Client: The target is the tail assembly chaperone from Kitasatospora cheerisanensis KCTC 2395.

Its sequence: MTNTPVSLAGLMQEAEQTYTGLPIELRAGGTATLLNPVMLDDETREHAVELMAALDAADGTSIGDQVDAVRTALVSVADDQDAVHEEIRDWPVPALLLVLQHYMKAVQLGEASSSSS

The starting nanobody: QVQLVESGGGLVQAGDSLTLSCAASGRIPSEGVLGWFRQHPGKEREFVASIVIVFSKTYYADSVKGRFTISRDDVKNMVYLQMNSLKPEDTAVYYCAAIDYYKPPGRAENYDYWGQGTQVTVSS

Consultant: All structures and outcomes here are computed predictions, not measurements.

Client: Numbering sequentially along each chain, what does the binder change Arg107Asn do?

Consultant: Arg107, in CDR3, forms salt bridges with the target's Asp41 and Glu43. The mutant scores about level with the start, which remains our template, the best design so far. Asparagine makes no steady contact, so those bridges probably add little.

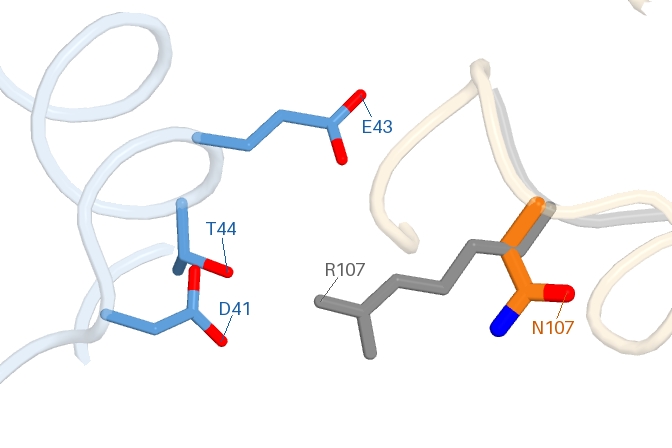
Arg107Asn near target Asp41, Glu43 and Thr44, with the old side chain gray, the new one orange and target residues blue. In every panel, a dashed line is a polar contact in that particular model; the discussion ignores those that don't recur across predictions.

Client: What about Glu31Asn in CDR1?

Consultant: Glu31 bridges to target Arg71 and lies against the like-charged Asp68. This mutant is predicted to bind worse. Asparagine only grazes the target, suggesting that the salt bridge outweighs any repulsion from Asp68.

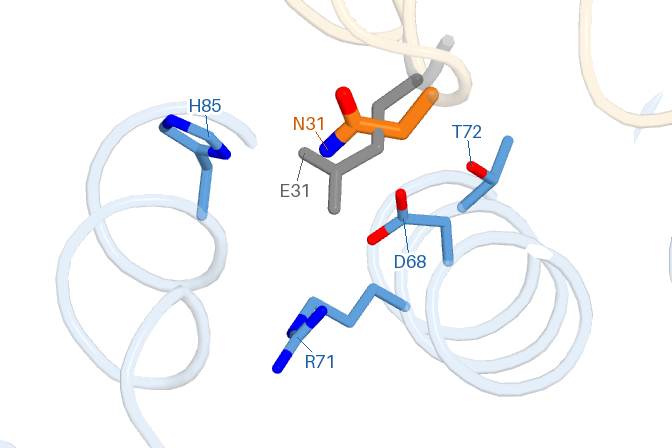
Glu31Asn with target Asp68, Arg71, Thr72 and His85.

Client: And Val54Thr in CDR2?

Consultant: Val54 rests against target Asp68, Ala69 and Thr72. The calculation strongly disfavors the change and finds no reliable binding arrangement. Threonine is about the same size, so the likely cost is burying a hydroxyl where a methyl sat.

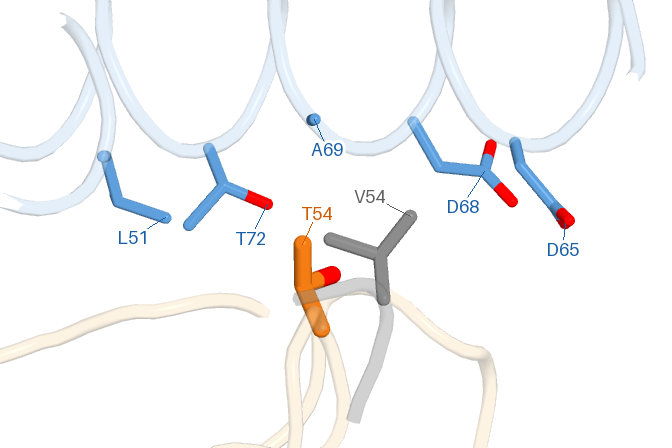
Val54Thr with target Asp68, Ala69 and Thr72.

Client: How does Lys57Arg fare?

Consultant: Lys57, in CDR2, lies along target Glu50 and Leu51. Arginine is predicted to be tolerated, without displacing the template. It merely brushes both residues, and its charge apparently offers nothing extra.

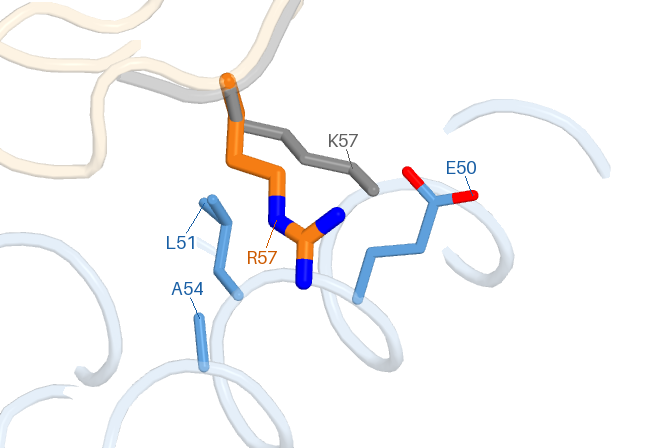
Lys57Arg with target Glu50, Leu51 and Ala54.

Client: Suppose Ser30Ile, Tyr101Trp and Gly106Leu come together.

Consultant: Ser30 hydrogen-bonds to target Asp68, Tyr101 bonds to target Asp82 and leans on His85, and Gly106 skims target Glu43. The modelled interface deteriorates sharply. The larger side chains all touch the target, but both hydrogen bonds vanish, as does the binder's Glu31 packing. Lost polar pairing may matter, though no single change can be blamed.

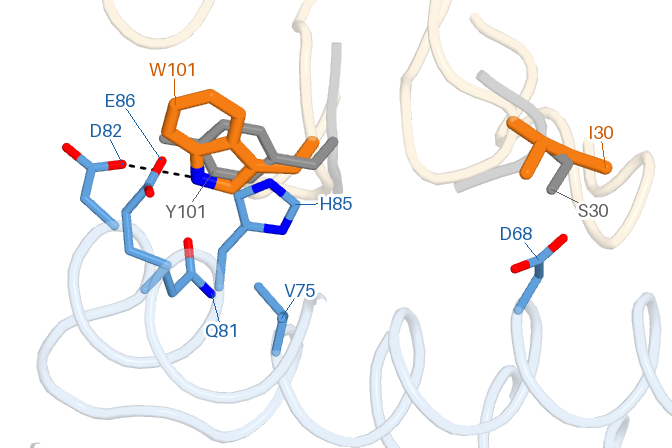
Tyr101Trp and Ser30Ile with target Asp68, Val75, Asp82 and His85.

Client: What happens with Lys57Leu?

Consultant: Here the lysine lying on target Glu50 and Leu51 loses its charge. The mutant is predicted to bind better and becomes the template. Leucine covers the same pair, while the binder's Phe55 and Tyr102 shift their contacts. This spot seems to reward hydrocarbon packing more than positive charge.

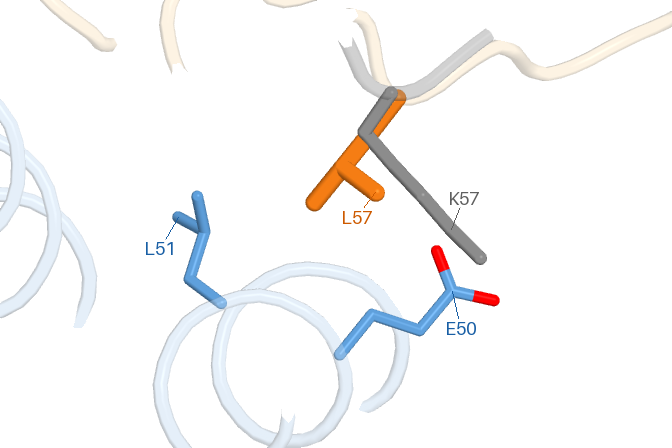
Lys57Leu with target Glu50 and Leu51.

Client: And Ser30Gly, Tyr102Asp and Pro105Ile?

Consultant: Ser30 bonds to target Asp68. In CDR3, Tyr102 contacts target His47, Thr72 and Ser76, and Pro105 sits on that same histidine. The mutant scores far below the template and cannot be placed reliably. Trading a ring for a carboxylate near an acidic surface is a plausible cause, but the other changes may contribute.

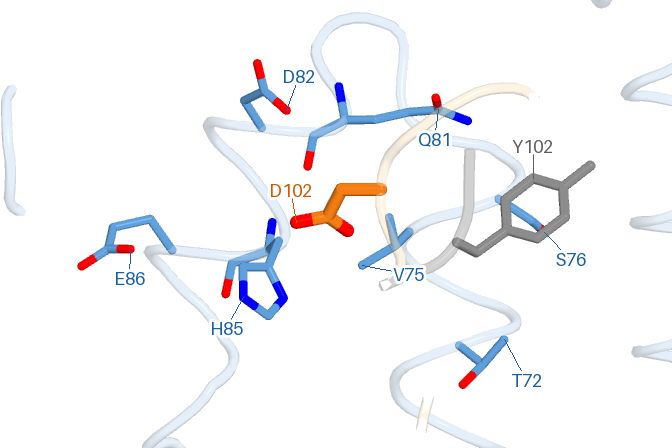
Tyr102Asp, overlaid on the template's pose, with target Thr72, Val75, Ser76 and Asp82.

Client: What does Tyr59Leu do?

Consultant: Tyr59, in CDR2, lies against target Glu46 and His47. The change is predicted to be very damaging. Leucine retains only His47, and the binder's Gly106 loses its backbone hydrogen bond to target Glu43. Packing gained elsewhere does not compensate, so a flat, polar ring may fit best here.

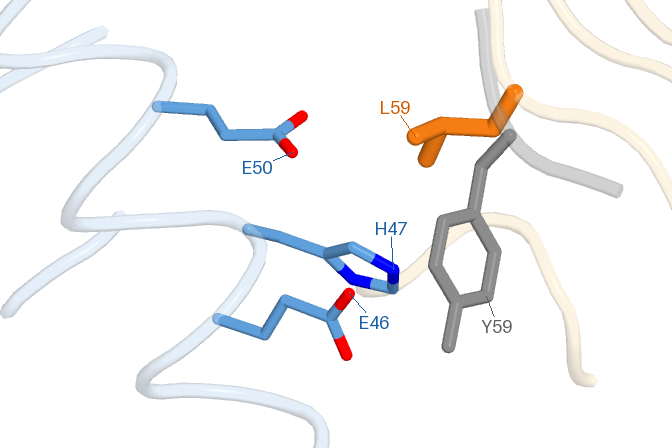
Tyr59Leu with target Glu46, His47 and Glu50.

Client: How about Tyr102Val, Gly106Asn and Arg107Lys?

Consultant: Tyr102 hydrogen-bonds to target His47 and touches Thr72 and Ser76, while Gly106 and Arg107 hold target Glu43 and Asp41, respectively. Predicted binding is far worse, with no dependable pose. Losing the tyrosine is again a suspect, although this mutant does not isolate it.

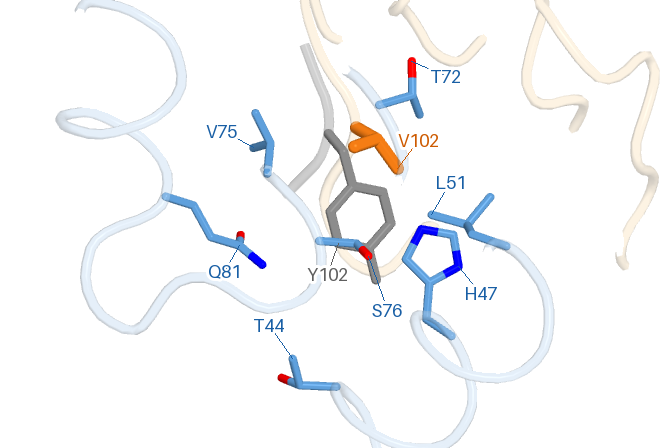
Tyr102Val with target His47, Leu51, Thr72 and Ser76.

Client: And Pro104Leu in CDR3?

Consultant: Pro104 hardly reaches target Glu43, Thr44 and Gln81. The modelled interface improves, making this the template. Leucine settles against target Glu43, Thr44 and His47, probably filling space that proline leaves open. The binder's Phe55 and Tyr102 also regain target Leu51, though Tyr102 and Gly106 give up their hydrogen bonds.

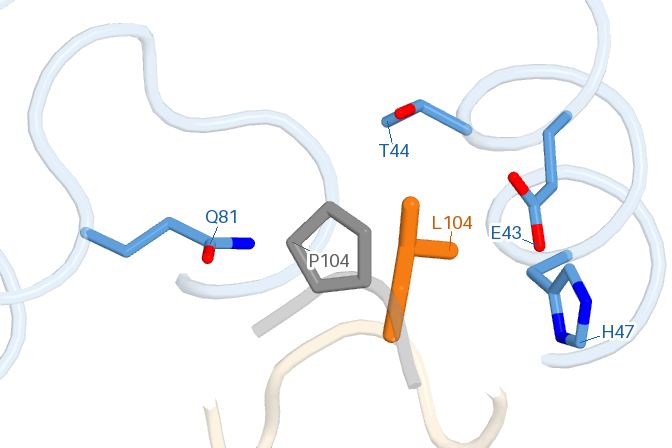
Pro104Leu with target Glu43, Thr44, His47 and Gln81.

Client: What follows from Phe55Asn?

Consultant: Phe55, in CDR2, spans target Leu51, Ala54, Leu55, Ala69 and Thr72. The mutant scores below the template. Asparagine reaches only Ala54 and is presumably too small and polar for this largely hydrophobic helical patch.

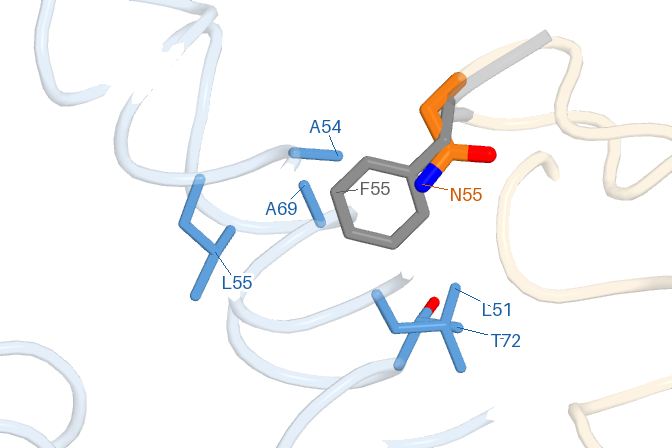
Phe55Asn with target Leu51, Ala54, Leu55, Ala69 and Thr72.

Client: Suppose we combine Leu57Ile, Tyr59His and Gly106Ser.

Consultant: Leu57 now touches target Glu50, Leu51 and Ala54, Tyr59 rests on target His47 and bonds to Glu50, and Gly106 has no stable partner. The calculation favors this mutant, and all three changes enter the template. Ile57 keeps only Glu50, His59 preserves both of tyrosine's contacts, and Ser106 hydrogen-bonds to target Glu43. That added bond may help, but the credit belongs to the set.

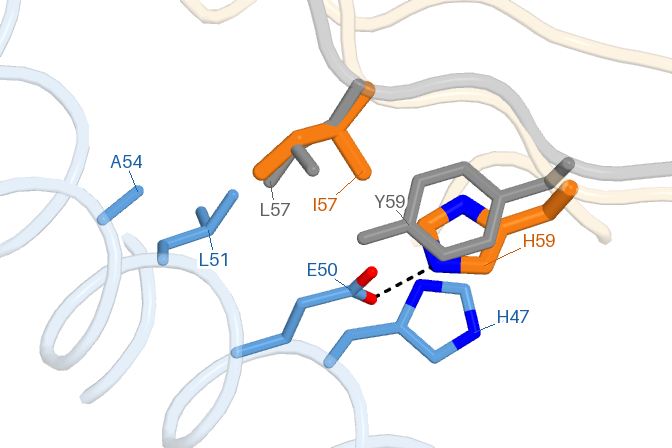
Tyr59His and Leu57Ile with target His47, Glu50, Leu51 and Ala54.

Client: What about Arg107Gly?

Consultant: In this template Arg107 only brushes target Asp41 and Glu43. Predicted binding is essentially unchanged, so arginine stays. Glycine makes no lasting contact, again suggesting a dispensable side chain.

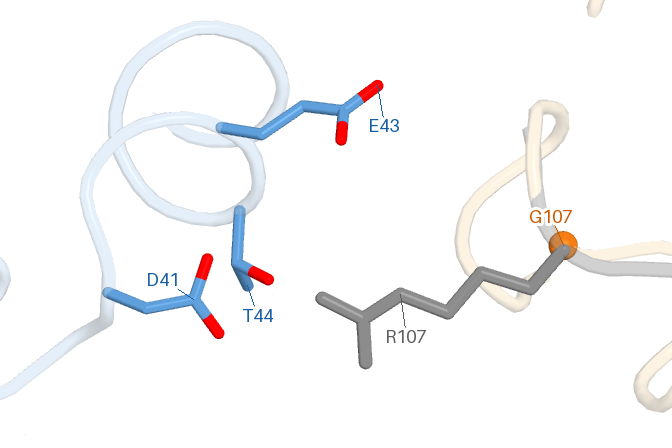
Arg107Gly with target Asp41, Glu43 and Thr44.

Client: And Tyr102Arg?

Consultant: Tyr102 nestles against target Leu51, Thr72 and Ser76. The change is heavily disfavored by the calculation, which yields no trustworthy pose. This time the position is isolated, and a flexible, charged chain apparently cannot replace the ring's packing.

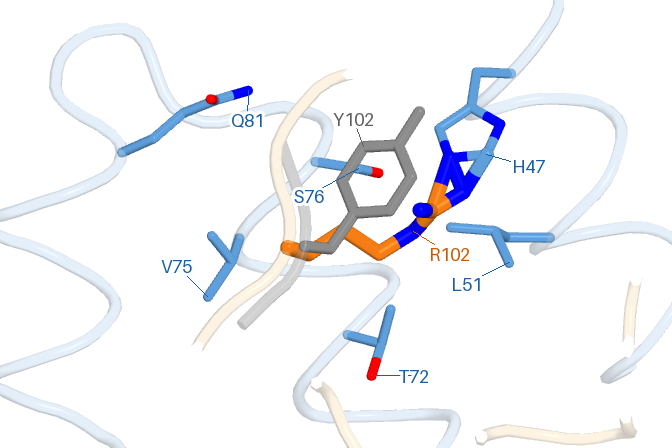
Tyr102Arg with target His47, Leu51, Thr72 and Ser76.

Client: How do Glu31Asp, Ile57His and Arg107Asn fare together?

Consultant: Glu31 pairs with target Arg71, Ile57 touches target Glu50, and Arg107 skims target Asp41 and Glu43. The mutant scores far below the template. His57 gains a hydrogen bond to Glu50, Asn107 has no steady partner, and Asp31 loses the salt bridge. Aspartate may be too short, which would fit the Glu31Asn result, but His57 could share the blame.

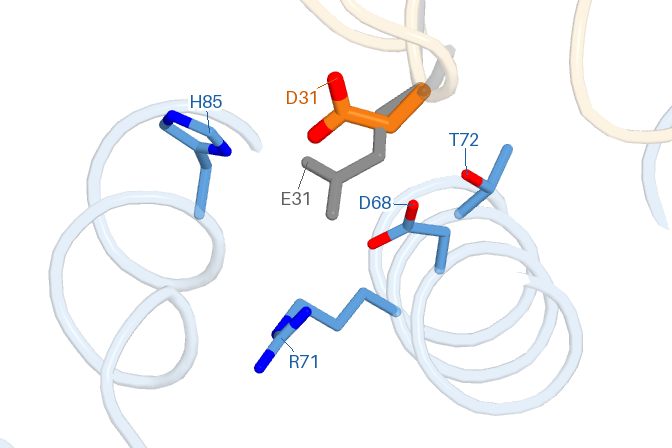
Glu31Asp with target Asp68, Arg71, Thr72 and His85.

Client: What of Ser30Asp, Phe55Thr and Leu104Ile?

Consultant: Ser30 bonds to target Asp68, Phe55 covers the hydrophobic patch, and Leu104 meets target Glu43 and His47. The modelled interface deteriorates greatly. Ile104 packs much as leucine does, but Thr55 keeps only target Ala54, and Asp30 puts negative charge beside target Asp65 and Asp68. Repulsion and lost packing are both plausible and cannot be separated.

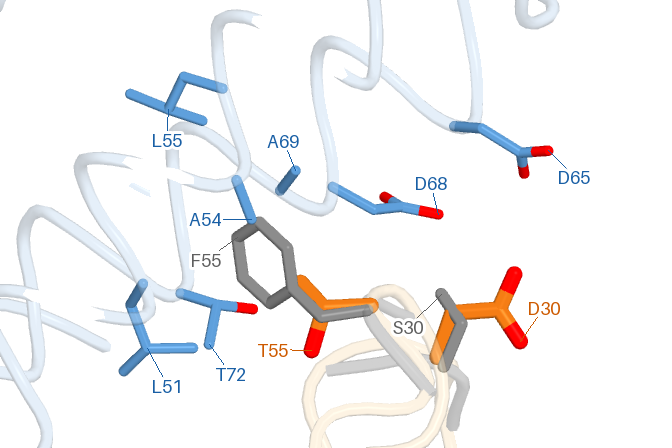
Phe55Thr and Ser30Asp with target Leu51, Ala54, Leu55, Asp65 and Asp68.

Client: And Ser30Pro?

Consultant: This removes the hydroxyl from a residue that hydrogen-bonds to target Asp68. The change is predicted to be neutral, and the template stands. Proline rests against Asp68 instead, and the binder's Glu31 loses some packing on target Arg71. The serine's bond appears inessential.

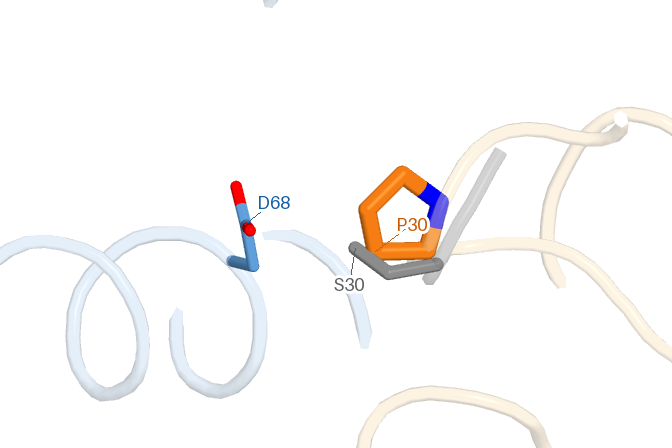
Ser30Pro with target Asp68.

Client: Which design comes out best overall?

Consultant: The one carrying Lys57Ile, Tyr59His, Pro104Leu and Gly106Ser. It is predicted to bind far better than the start, with a confidently modelled interface.

Its sequence: QVQLVESGGGLVQAGDSLTLSCAASGRIPSEGVLGWFRQHPGKEREFVASIVIVFSITHYADSVKGRFTISRDDVKNMVYLQMNSLKPEDTAVYYCAAIDYYKLPSRAENYDYWGQGTQVTVSS

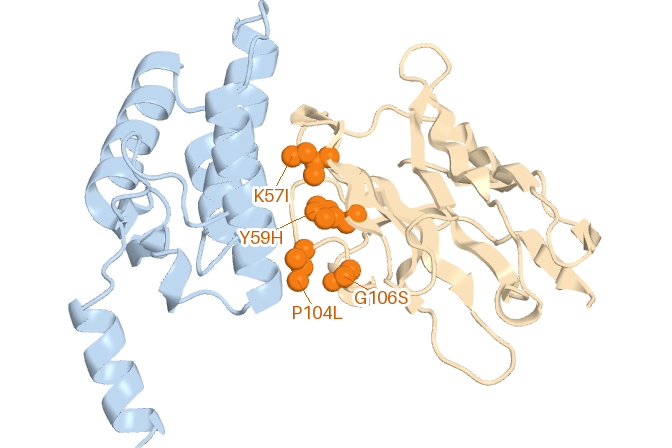
The final complex, with the target pale blue, the binder pale orange and side chains that differ from the start as orange spheres.

Client: What does this target want from a binder?

Consultant: The predictions favor a nonpolar core against the target's helices: binder Val54 on target Ala69 and Thr72, and the rings of Phe55 and Tyr102 around target Leu51 and Thr72. Beside that core, they favor an aliphatic side chain at binder position 57, leucine at 104, and a polar ring at 59 against target His47. Binder position 31 does best with glutamate reaching target Arg71.

The best model also pairs binder Tyr101 and Lys103 with target Asp82, and Ser106 with target Glu43, though none is tested alone. Binder position 107 is permissive, and 30 accepts proline. The calculations argue against polar or charged replacements in the core, leucine at 59, shortening Glu31 and, less certainly, adding an acid beside target Asp65 and Asp68.